The target is an ADP-ribosylglycohydrolase, possibly one domain of it, an enzyme of the family that removes ADP-ribose from modified molecules: MLGAVFGDIVGSAYEWNNVKRKNFPLHRSSTRYTDDSVMTLAVAKWLMEDLEHSEQGLINAMQQLGHAHPRAGYGGRFRKWLASNNPQPYNSWGNGSAMRVSPVALYATSLEESLELAKKSAIVTHNHPEGIKGALAVAECVFICKDADHLESAKEIIRSKIPQKYDYNLNRTLDEIRPNYSFDVSCQGSVPEAIIAFLESTSLEECVRNAISIGGDSDTIAAIACSIFAANKEWREEQLMSQFTKYLPDDLIRIMDKFEKLVYHNNPT

The binder is a nanobody, numbered here sequentially along its chain, and its starting sequence is: QVQLVESGGGLVQAGGSLRLSCAASGFAVSDGLMAWYRQAPGKEREWVAAIYPLGGSTKYADSVKGRFTISRDNAKNTVYLQMNSLKPEDTAVYYCYVRYRRKYWGQGTQVTVSA

A model of the two together, with the target as the first chain:
Amino acid sequence: MLGAVFGDIVGSAYEWNNVKRKNFPLHRSSTRYTDDSVMTLAVAKWLMEDLEHSEQGLINAMQQLGHAHPRAGYGGRFRKWLASNNPQPYNSWGNGSAMRVSPVALYATSLEESLELAKKSAIVTHNHPEGIKGALAVAECVFICKDADHLESAKEIIRSKIPQKYDYNLNRTLDEIRPNYSFDVSCQGSVPEAIIAFLESTSLEECVRNAISIGGDSDTIAAIACSIFAANKEWREEQLMSQFTKYLPDDLIRIMDKFEKLVYHNNPT
Amino acid sequence: QVQLVESGGGLVQAGGSLRLSCAASGFAVSDGLMAWYRQAPGKEREWVAAIYPLGGSTKYADSVKGRFTISRDNAKNTVYLQMNSLKPEDTAVYYCYVRYRRKYWGQGTQVTVSA
């Protein structure tokens, strides 16, 4: 399972019922996949169907999956974009670009390719500078984690590079953020917090709990944080993530399974 | 380790046919994004055809659509390019390509179409 999909499913139950604690059930009667999972897998589908990585190919993949999953919880402007016969970018600074970007970084074979494809994945809807920046920052973090031998080395690189490059304040703790943090769908108001949730985590379960524990746009913050943490198969809690496959329909499972084979290294065992 | 070995190139008259083969090892061809590229002397390498892991769908460059067919045989772990109605403009080195975790190229096979 992709980290973004895992984080979305777990966080879905807390999106409209925020918690300000780490001790909560991972499974609820309201637990489901959302637009975060659908659009993440639309990006993965695009990469598997379009060697040229065209913007039109991405638009087609996003509209096909969006139409197949009409009740996933799309935002108002994005819903109009999905319905349009000639969809145009609408200058969004929302975190929707950042939430779906991780397949680009998993697919890329260099940081340069990761950033090129990340920008392309954002600009079909989120062509505002903050929307682009959020997608680039997440794609860079995912690529750093994918490429690293050790998680703590990846965290050191992220702490040193990301704040200066993207003008994000990562010098806060979750304990400082949690009391006053509220619902914010902007890249600049959610991506830094998701990266901090990742940085404070030593397991995938802790990562999803940390991300949800600050409240706000819980499924998206968790999708971003877990997409970074689970970027390397070695750090993944496969047994934990396998419990959440039951929340996905078969068409999304097929896309995800094929994409994982394409991008993840085999572990001999 | 991933390896790609092309075969089936050669000299053919215009209007003729050739079938290129790409024998793959180190992965299942159904799990990779498989493609054929070609490079004529003095030109950039260009995409010709692809067969995709999701459902085995195929795509073709406009210059070869209707004349070339990409296919795969999962039992032989091999991808094919059937080239019909060949033109002198099809003269190039043909490369097998896969994107499977990384990018891999074969060594290439020469196709020469005489007028």

The structures and the effects on binding described here are all computed by a prediction model; they are reasonable guesses, not measurements.

The modelled site on the target combines helical residues such as M48, E49, Y107 and K258 with the loop residues D50, L51, T109, Y264 and H265. It offers greasy patches, several lysines, and an acidic residue, E113. In the starting design, binder CDR1 places D31 against target K258 and K261, and L33 against M48 and L51. In CDR2, Y52, P53 and L54 cover the M48 region, while K59 bonds to the backbone of E49. In CDR3, R99 and K103 both pair with E113, and R101 lies along the segment from L262 to H265. This is the first working design.

The first mutant carries two CDR1 mutations, S30D + L33H. In the working design, the backbone of S30 hydrogen-bonds to target K258, and L33 rests on M48 and L51. The predicted effect is strongly negative, and the working design stays unchanged. The model no longer places the mutant with confidence, so no new contacts can be described. Replacing greasy leucine with more polar histidine beside M48 and L51 may contribute, but the two mutations cannot be separated.

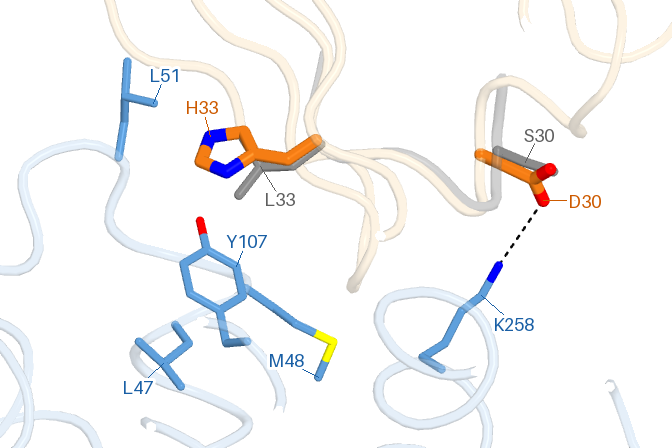
S30D + L33H in CDR1, with the old side chains gray, the new ones orange and target residues including M48, L51 and K258 blue. The close-ups each come from a single predicted structure, whose polar contacts are dashed; a bond that most other predictions lack is treated as absent in the text.

The next mutation, D31S, changes the neighbouring CDR1 residue. D31 forms a salt bridge with target K258 and lies against K261. The mutant is expected to be a much weaker binder, and D31 is kept. Its placement is again uncertain. Serine has no charge to offer the two lysines, which is a likely reason for the loss.

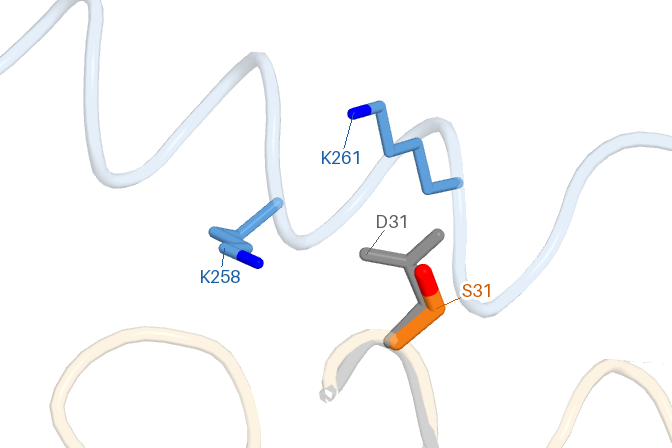
D31S near target K258 and K261, with the mutant laid onto the earlier design's pose.

A35N lies at the end of CDR1, where the small A35 makes only slight contact with target L51. By the model, this mutant is far less likely to bind, and A35 remains. No reliable contacts are predicted for N35. So slight a contact does not explain so large an effect; asparagine is bulkier and more polar than alanine, and may simply fit poorly here.

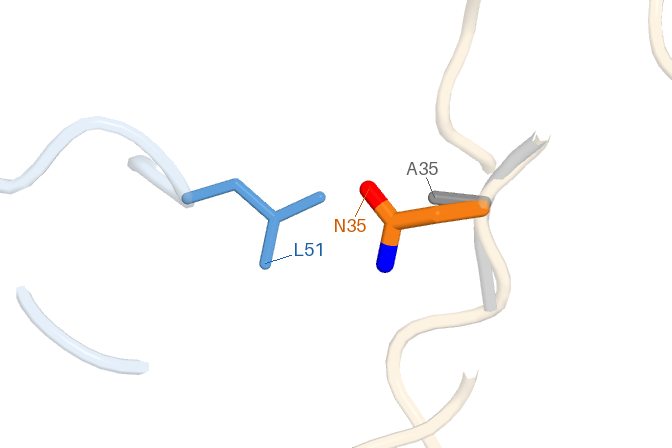
A35N near target L51, with the mutant laid onto the earlier design's pose.

L54Y + R101H joins a CDR2 mutation to one in CDR3. L54 touches target M48, E49, I255 and K258. R101 shares a backbone-to-backbone hydrogen bond with L262, uses its side chain to bond to the backbone of Y264, and lies against V263, Y264 and H265. Predicted affinity is much lower, so neither mutation is carried forward. With no dependable pose, the new contacts are unknown. Histidine is shorter than arginine and may not keep the same reach, but L54Y could equally be at fault.

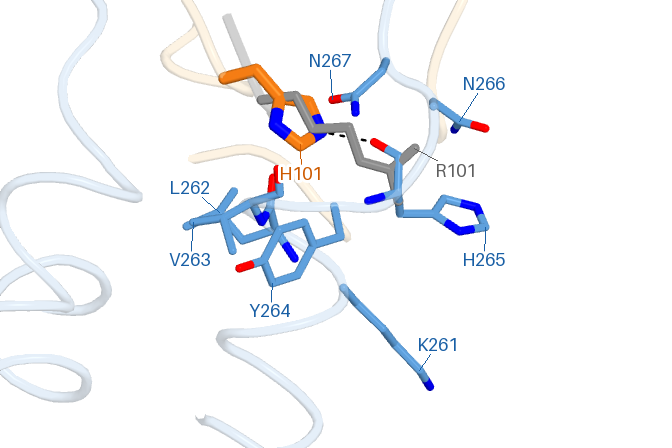
R101H, from the L54Y + R101H mutant, beside target L262, V263, Y264 and H265.

R99M replaces a charged CDR3 residue with a greasy one. R99 hydrogen-bonds to target Y107, through both its side chain and its backbone, and forms a salt bridge with E113. Despite those bonds, the mutation is predicted to be helpful, and M99 enters the working design. The methionine now rests against Y107 and T109. A plausible reading is that a nonpolar side chain suits the face of Y107 better than a charged one, while K103 remains available to E113.

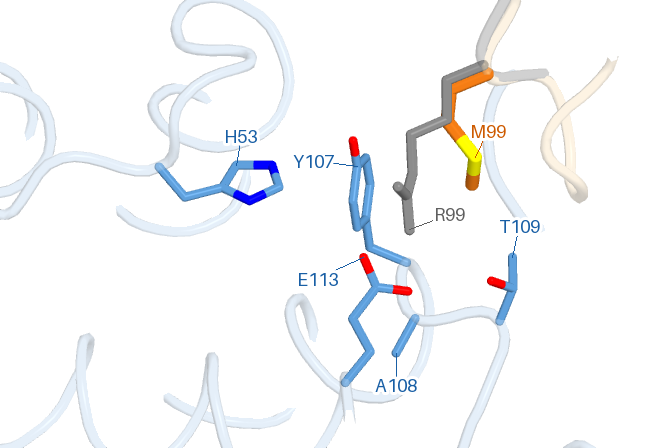
R99M in CDR3, near target Y107, T109 and E113.

M99Y + R101K changes the same loop at two positions. Before the change, M99 touches target Y107 and T109, while R101 keeps its backbone bond with L262 and lies against V263 and H265. The model expects a stronger binder, and both mutations are carried forward. Y99 now lies against Y107 and L262 and hydrogen-bonds to the backbone of Y107. K101 retains the backbone bond with L262, and its side chain bonds to the backbone of K261 and Y264. Tyrosine can combine aromatic contact with a hydrogen bond, which may help at 99, but the gain belongs to the pair.

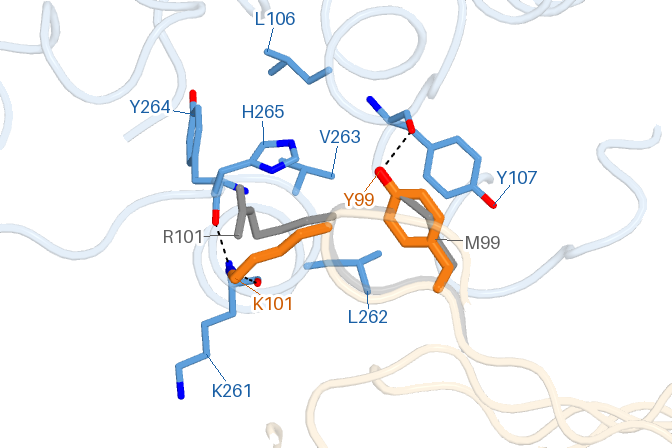
M99Y + R101K in CDR3, among target Y107, K261, L262, Y264 and H265.

K59R + Y100R follows. K59, in CDR2, hydrogen-bonds to the backbone of target E49, while Y100, in CDR3, makes only light contact with K261 and L262. The pair is predicted to be very harmful and is dropped. Neither arginine can be placed reliably. K59R preserves the positive charge, whereas Y100R adds one near K261, so repulsion there is a possible cause, though not an isolated one.

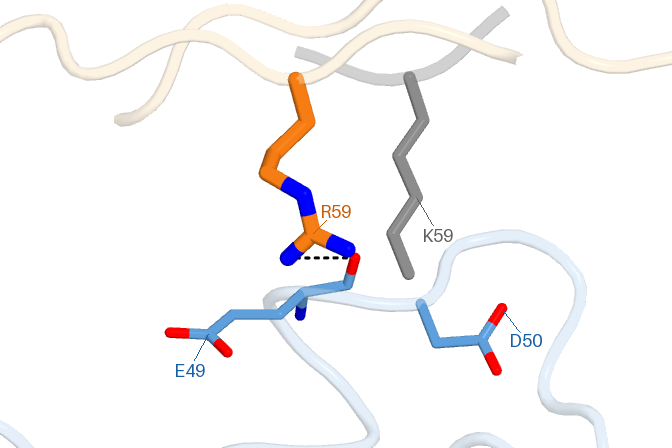
K59R, from the K59R + Y100R mutant, near target E49 and D50.

P53V tests a single CDR2 residue, P53, which sits against target M48. Predicted affinity is essentially unchanged, and the working design keeps proline. V53 still touches M48. Elsewhere, L33 gains contacts with M48 and L262, while the D31 salt bridge with K258 disappears from the model. Both side chains are small and nonpolar, which fits the neutral result.

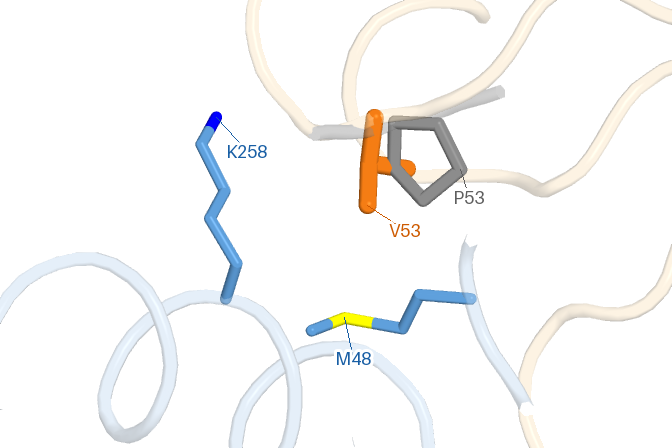
P53V in CDR2, near target M48 and K258.

Y99N + Y100W alters two adjacent CDR3 tyrosines. Y99 lies against target Y107 and L262 and bonds to the backbone of Y107; Y100 lightly meets K261 and L262. This mutant is much less likely to bind, by the model, and both tyrosines stay. No trustworthy contacts emerge for N99 or W100. Asparagine lacks the aromatic ring that meets Y107, a probable part of the problem, but the bulkier tryptophan may matter too.

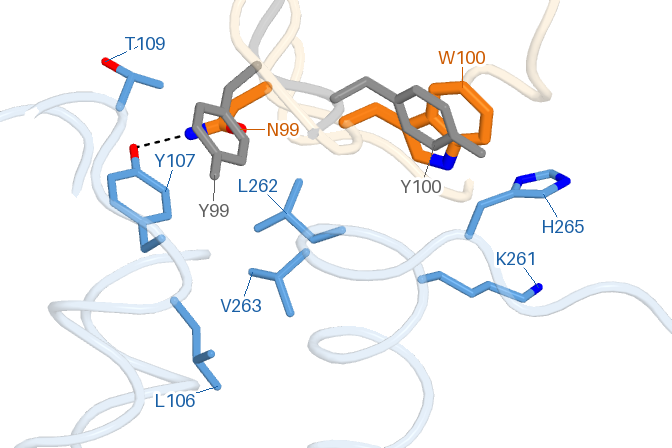
Y99N + Y100W in CDR3, near target Y107, K261 and L262.

L54F + K101G returns to the two positions altered together earlier. L54 now touches mainly target I255, while K101 bonds to the backbone of K261, L262 and Y264 and lies against Y264 and H265. The predicted effect is negative, and large; the working design is retained. Here the new contacts are visible: F54 reaches M48 and K258, but G101 keeps only its backbone bond with L262. Glycine has no side chain with which to replace the lost lysine contacts, a likely cost, although L54F cannot be cleared.

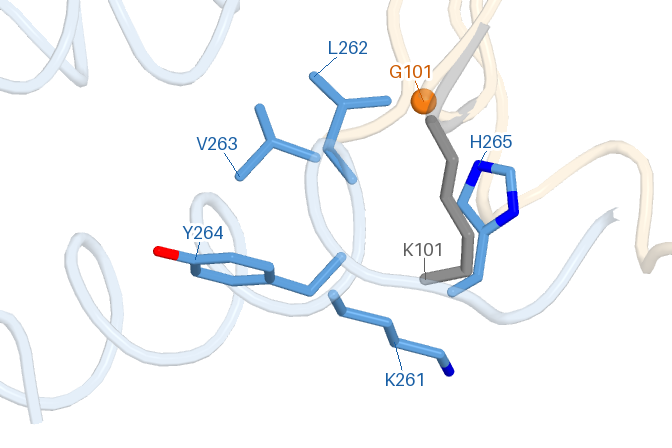
K101G, from the L54F + K101G mutant, beside target K261, L262, Y264 and H265.

L54R + K101R places arginine at both positions. The old contacts are the same: L54 with target I255, and K101 with the stretch from K261 to H265. The expectation is a far weaker binder, and neither arginine is adopted. The pose is too uncertain to show what they touch. Since arginine at 101 was tolerated in the starting design, the charge placed at 54, near I255 and K258, is the likelier suspect, though this remains an inference.

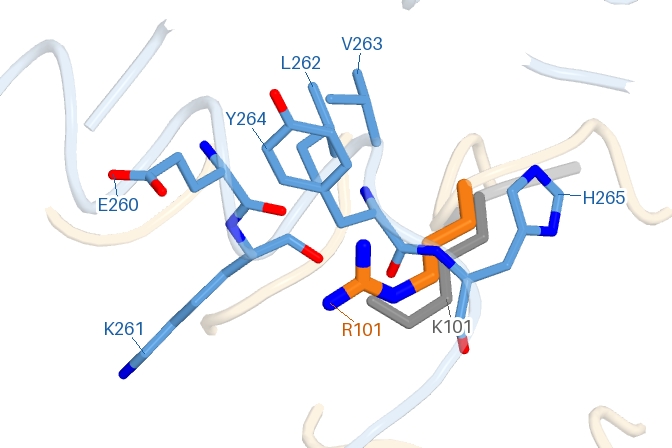
K101R, from the L54R + K101R mutant, near target K261, L262, Y264 and H265, laid onto the earlier design's pose.

G32V + Y100F combines CDR1 and CDR3. G32 makes slight contact with target L262, as does Y100, which also brushes K261. The pair is predicted to be severely harmful, and neither mutation is kept. The model gives no dependable new contacts. Valine adds bulk where glycine has none, while phenylalanine only removes a hydroxyl; the bulk seems the likelier cause, but the pair leaves this open.

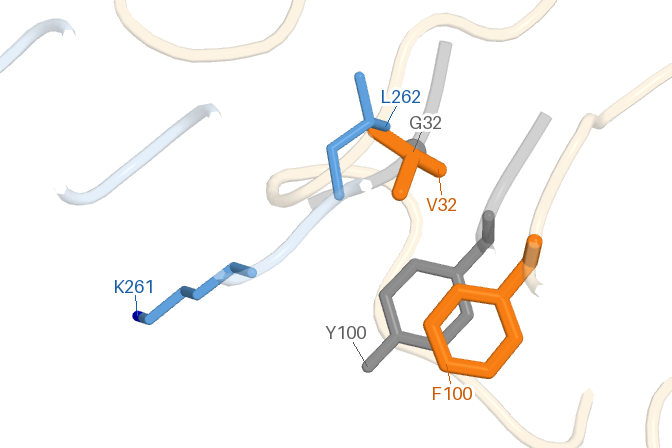
G32V + Y100F near target K261 and L262, with the mutant laid onto the earlier design's pose.

G32I tests position 32 alone, again where glycine just meets target L262. Predicted affinity is much lower, so glycine stays. I32 has no reliable placement. This single mutation shows that a large side chain at 32 is enough to spoil the prediction, perhaps because the tight CDR1 loop has no room for it.

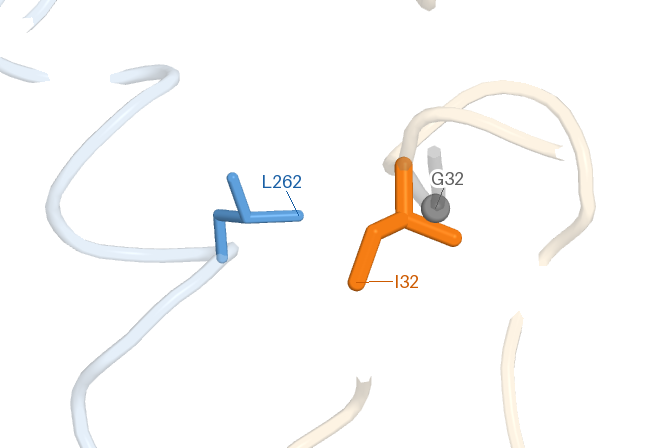
G32I near target L262, with the mutant laid onto the earlier design's pose.

R102N changes a CDR3 residue at the edge of the site, where R102 lightly meets target T109 and H265. The mutation is predicted to be helpful, and N102 joins the working design. It keeps only a slight contact with T109, while L54 gains one with K45. These small changes do not explain the improvement; losing a positive charge near a lysine-containing surface may play a part.

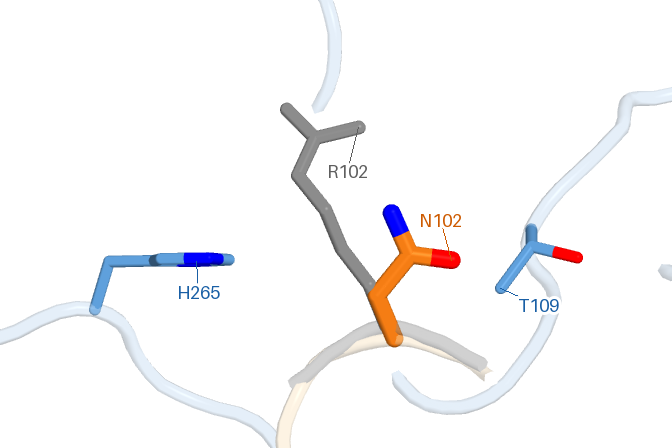
R102N in CDR3, near target T109 and H265.

P53V is then tried again, now with N102 present. P53 still rests on target M48. The mutation is predicted to be harmless but no improvement, so proline stays. V53 keeps the contact with M48; Y52 gains a hydrogen bond to the backbone of E49, and the D31 salt bridge with K258 is again missing. As before, one small nonpolar residue stands in for another.

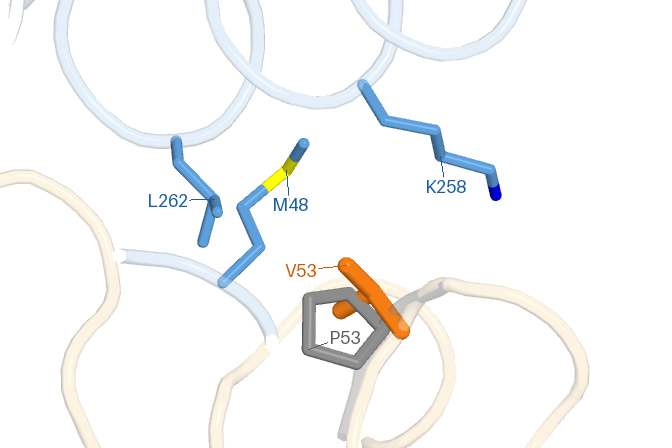
P53V in the N102 background, near target M48, K258 and L262.

The best design overall is therefore the one with R99Y, R101K and R102N relative to the start, and it is predicted to be a far stronger binder than the starting design: QVQLVESGGGLVQAGGSLRLSCAASGFAVSDGLMAWYRQAPGKEREWVAAIYPLGGSTKYADSVKGRFTISRDNAKNTVYLQMNSLKPEDTAVYYCYVYYKNKYWGQGTQVTVSA

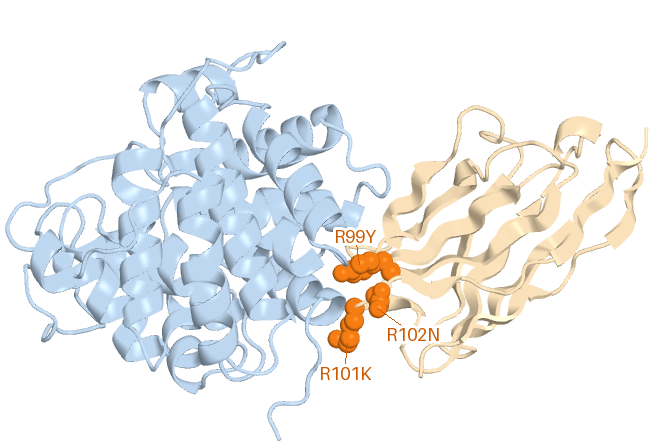
The whole final complex, with the target pale blue, the binder pale orange and the side chains that differ from the start shown as orange spheres.

The predictions suggest what this target wants from a binder. Near Y107 and L262, they favor a nonpolar or aromatic side chain at 99: methionine alone improves on arginine, and tyrosine does well alongside K101. Position 101 seems to need a long side chain able to reach the backbone around Y264; lysine and arginine both appear in workable designs, while histidine and glycine appear only in failed pairs. At 102, asparagine is favored over arginine. D31 suits the lysines K258 and K261, and losing its charge is predicted to be costly, although its modelled salt bridge comes and goes without a clear penalty. Glycine at 32 and alanine at 35 are best left small. Over M48, position 53 accepts proline or valine equally, and leucine remains the safe choice at 33 and 54, where every alternative fails, but always in company with another mutation. K59 and Y100 are likewise best kept, with the same doubt. K103, never varied, supplies a positive charge for E113. Above all, the predictions advise against bulk in the tight part of CDR1 and against extra positive charge near the target's lysines.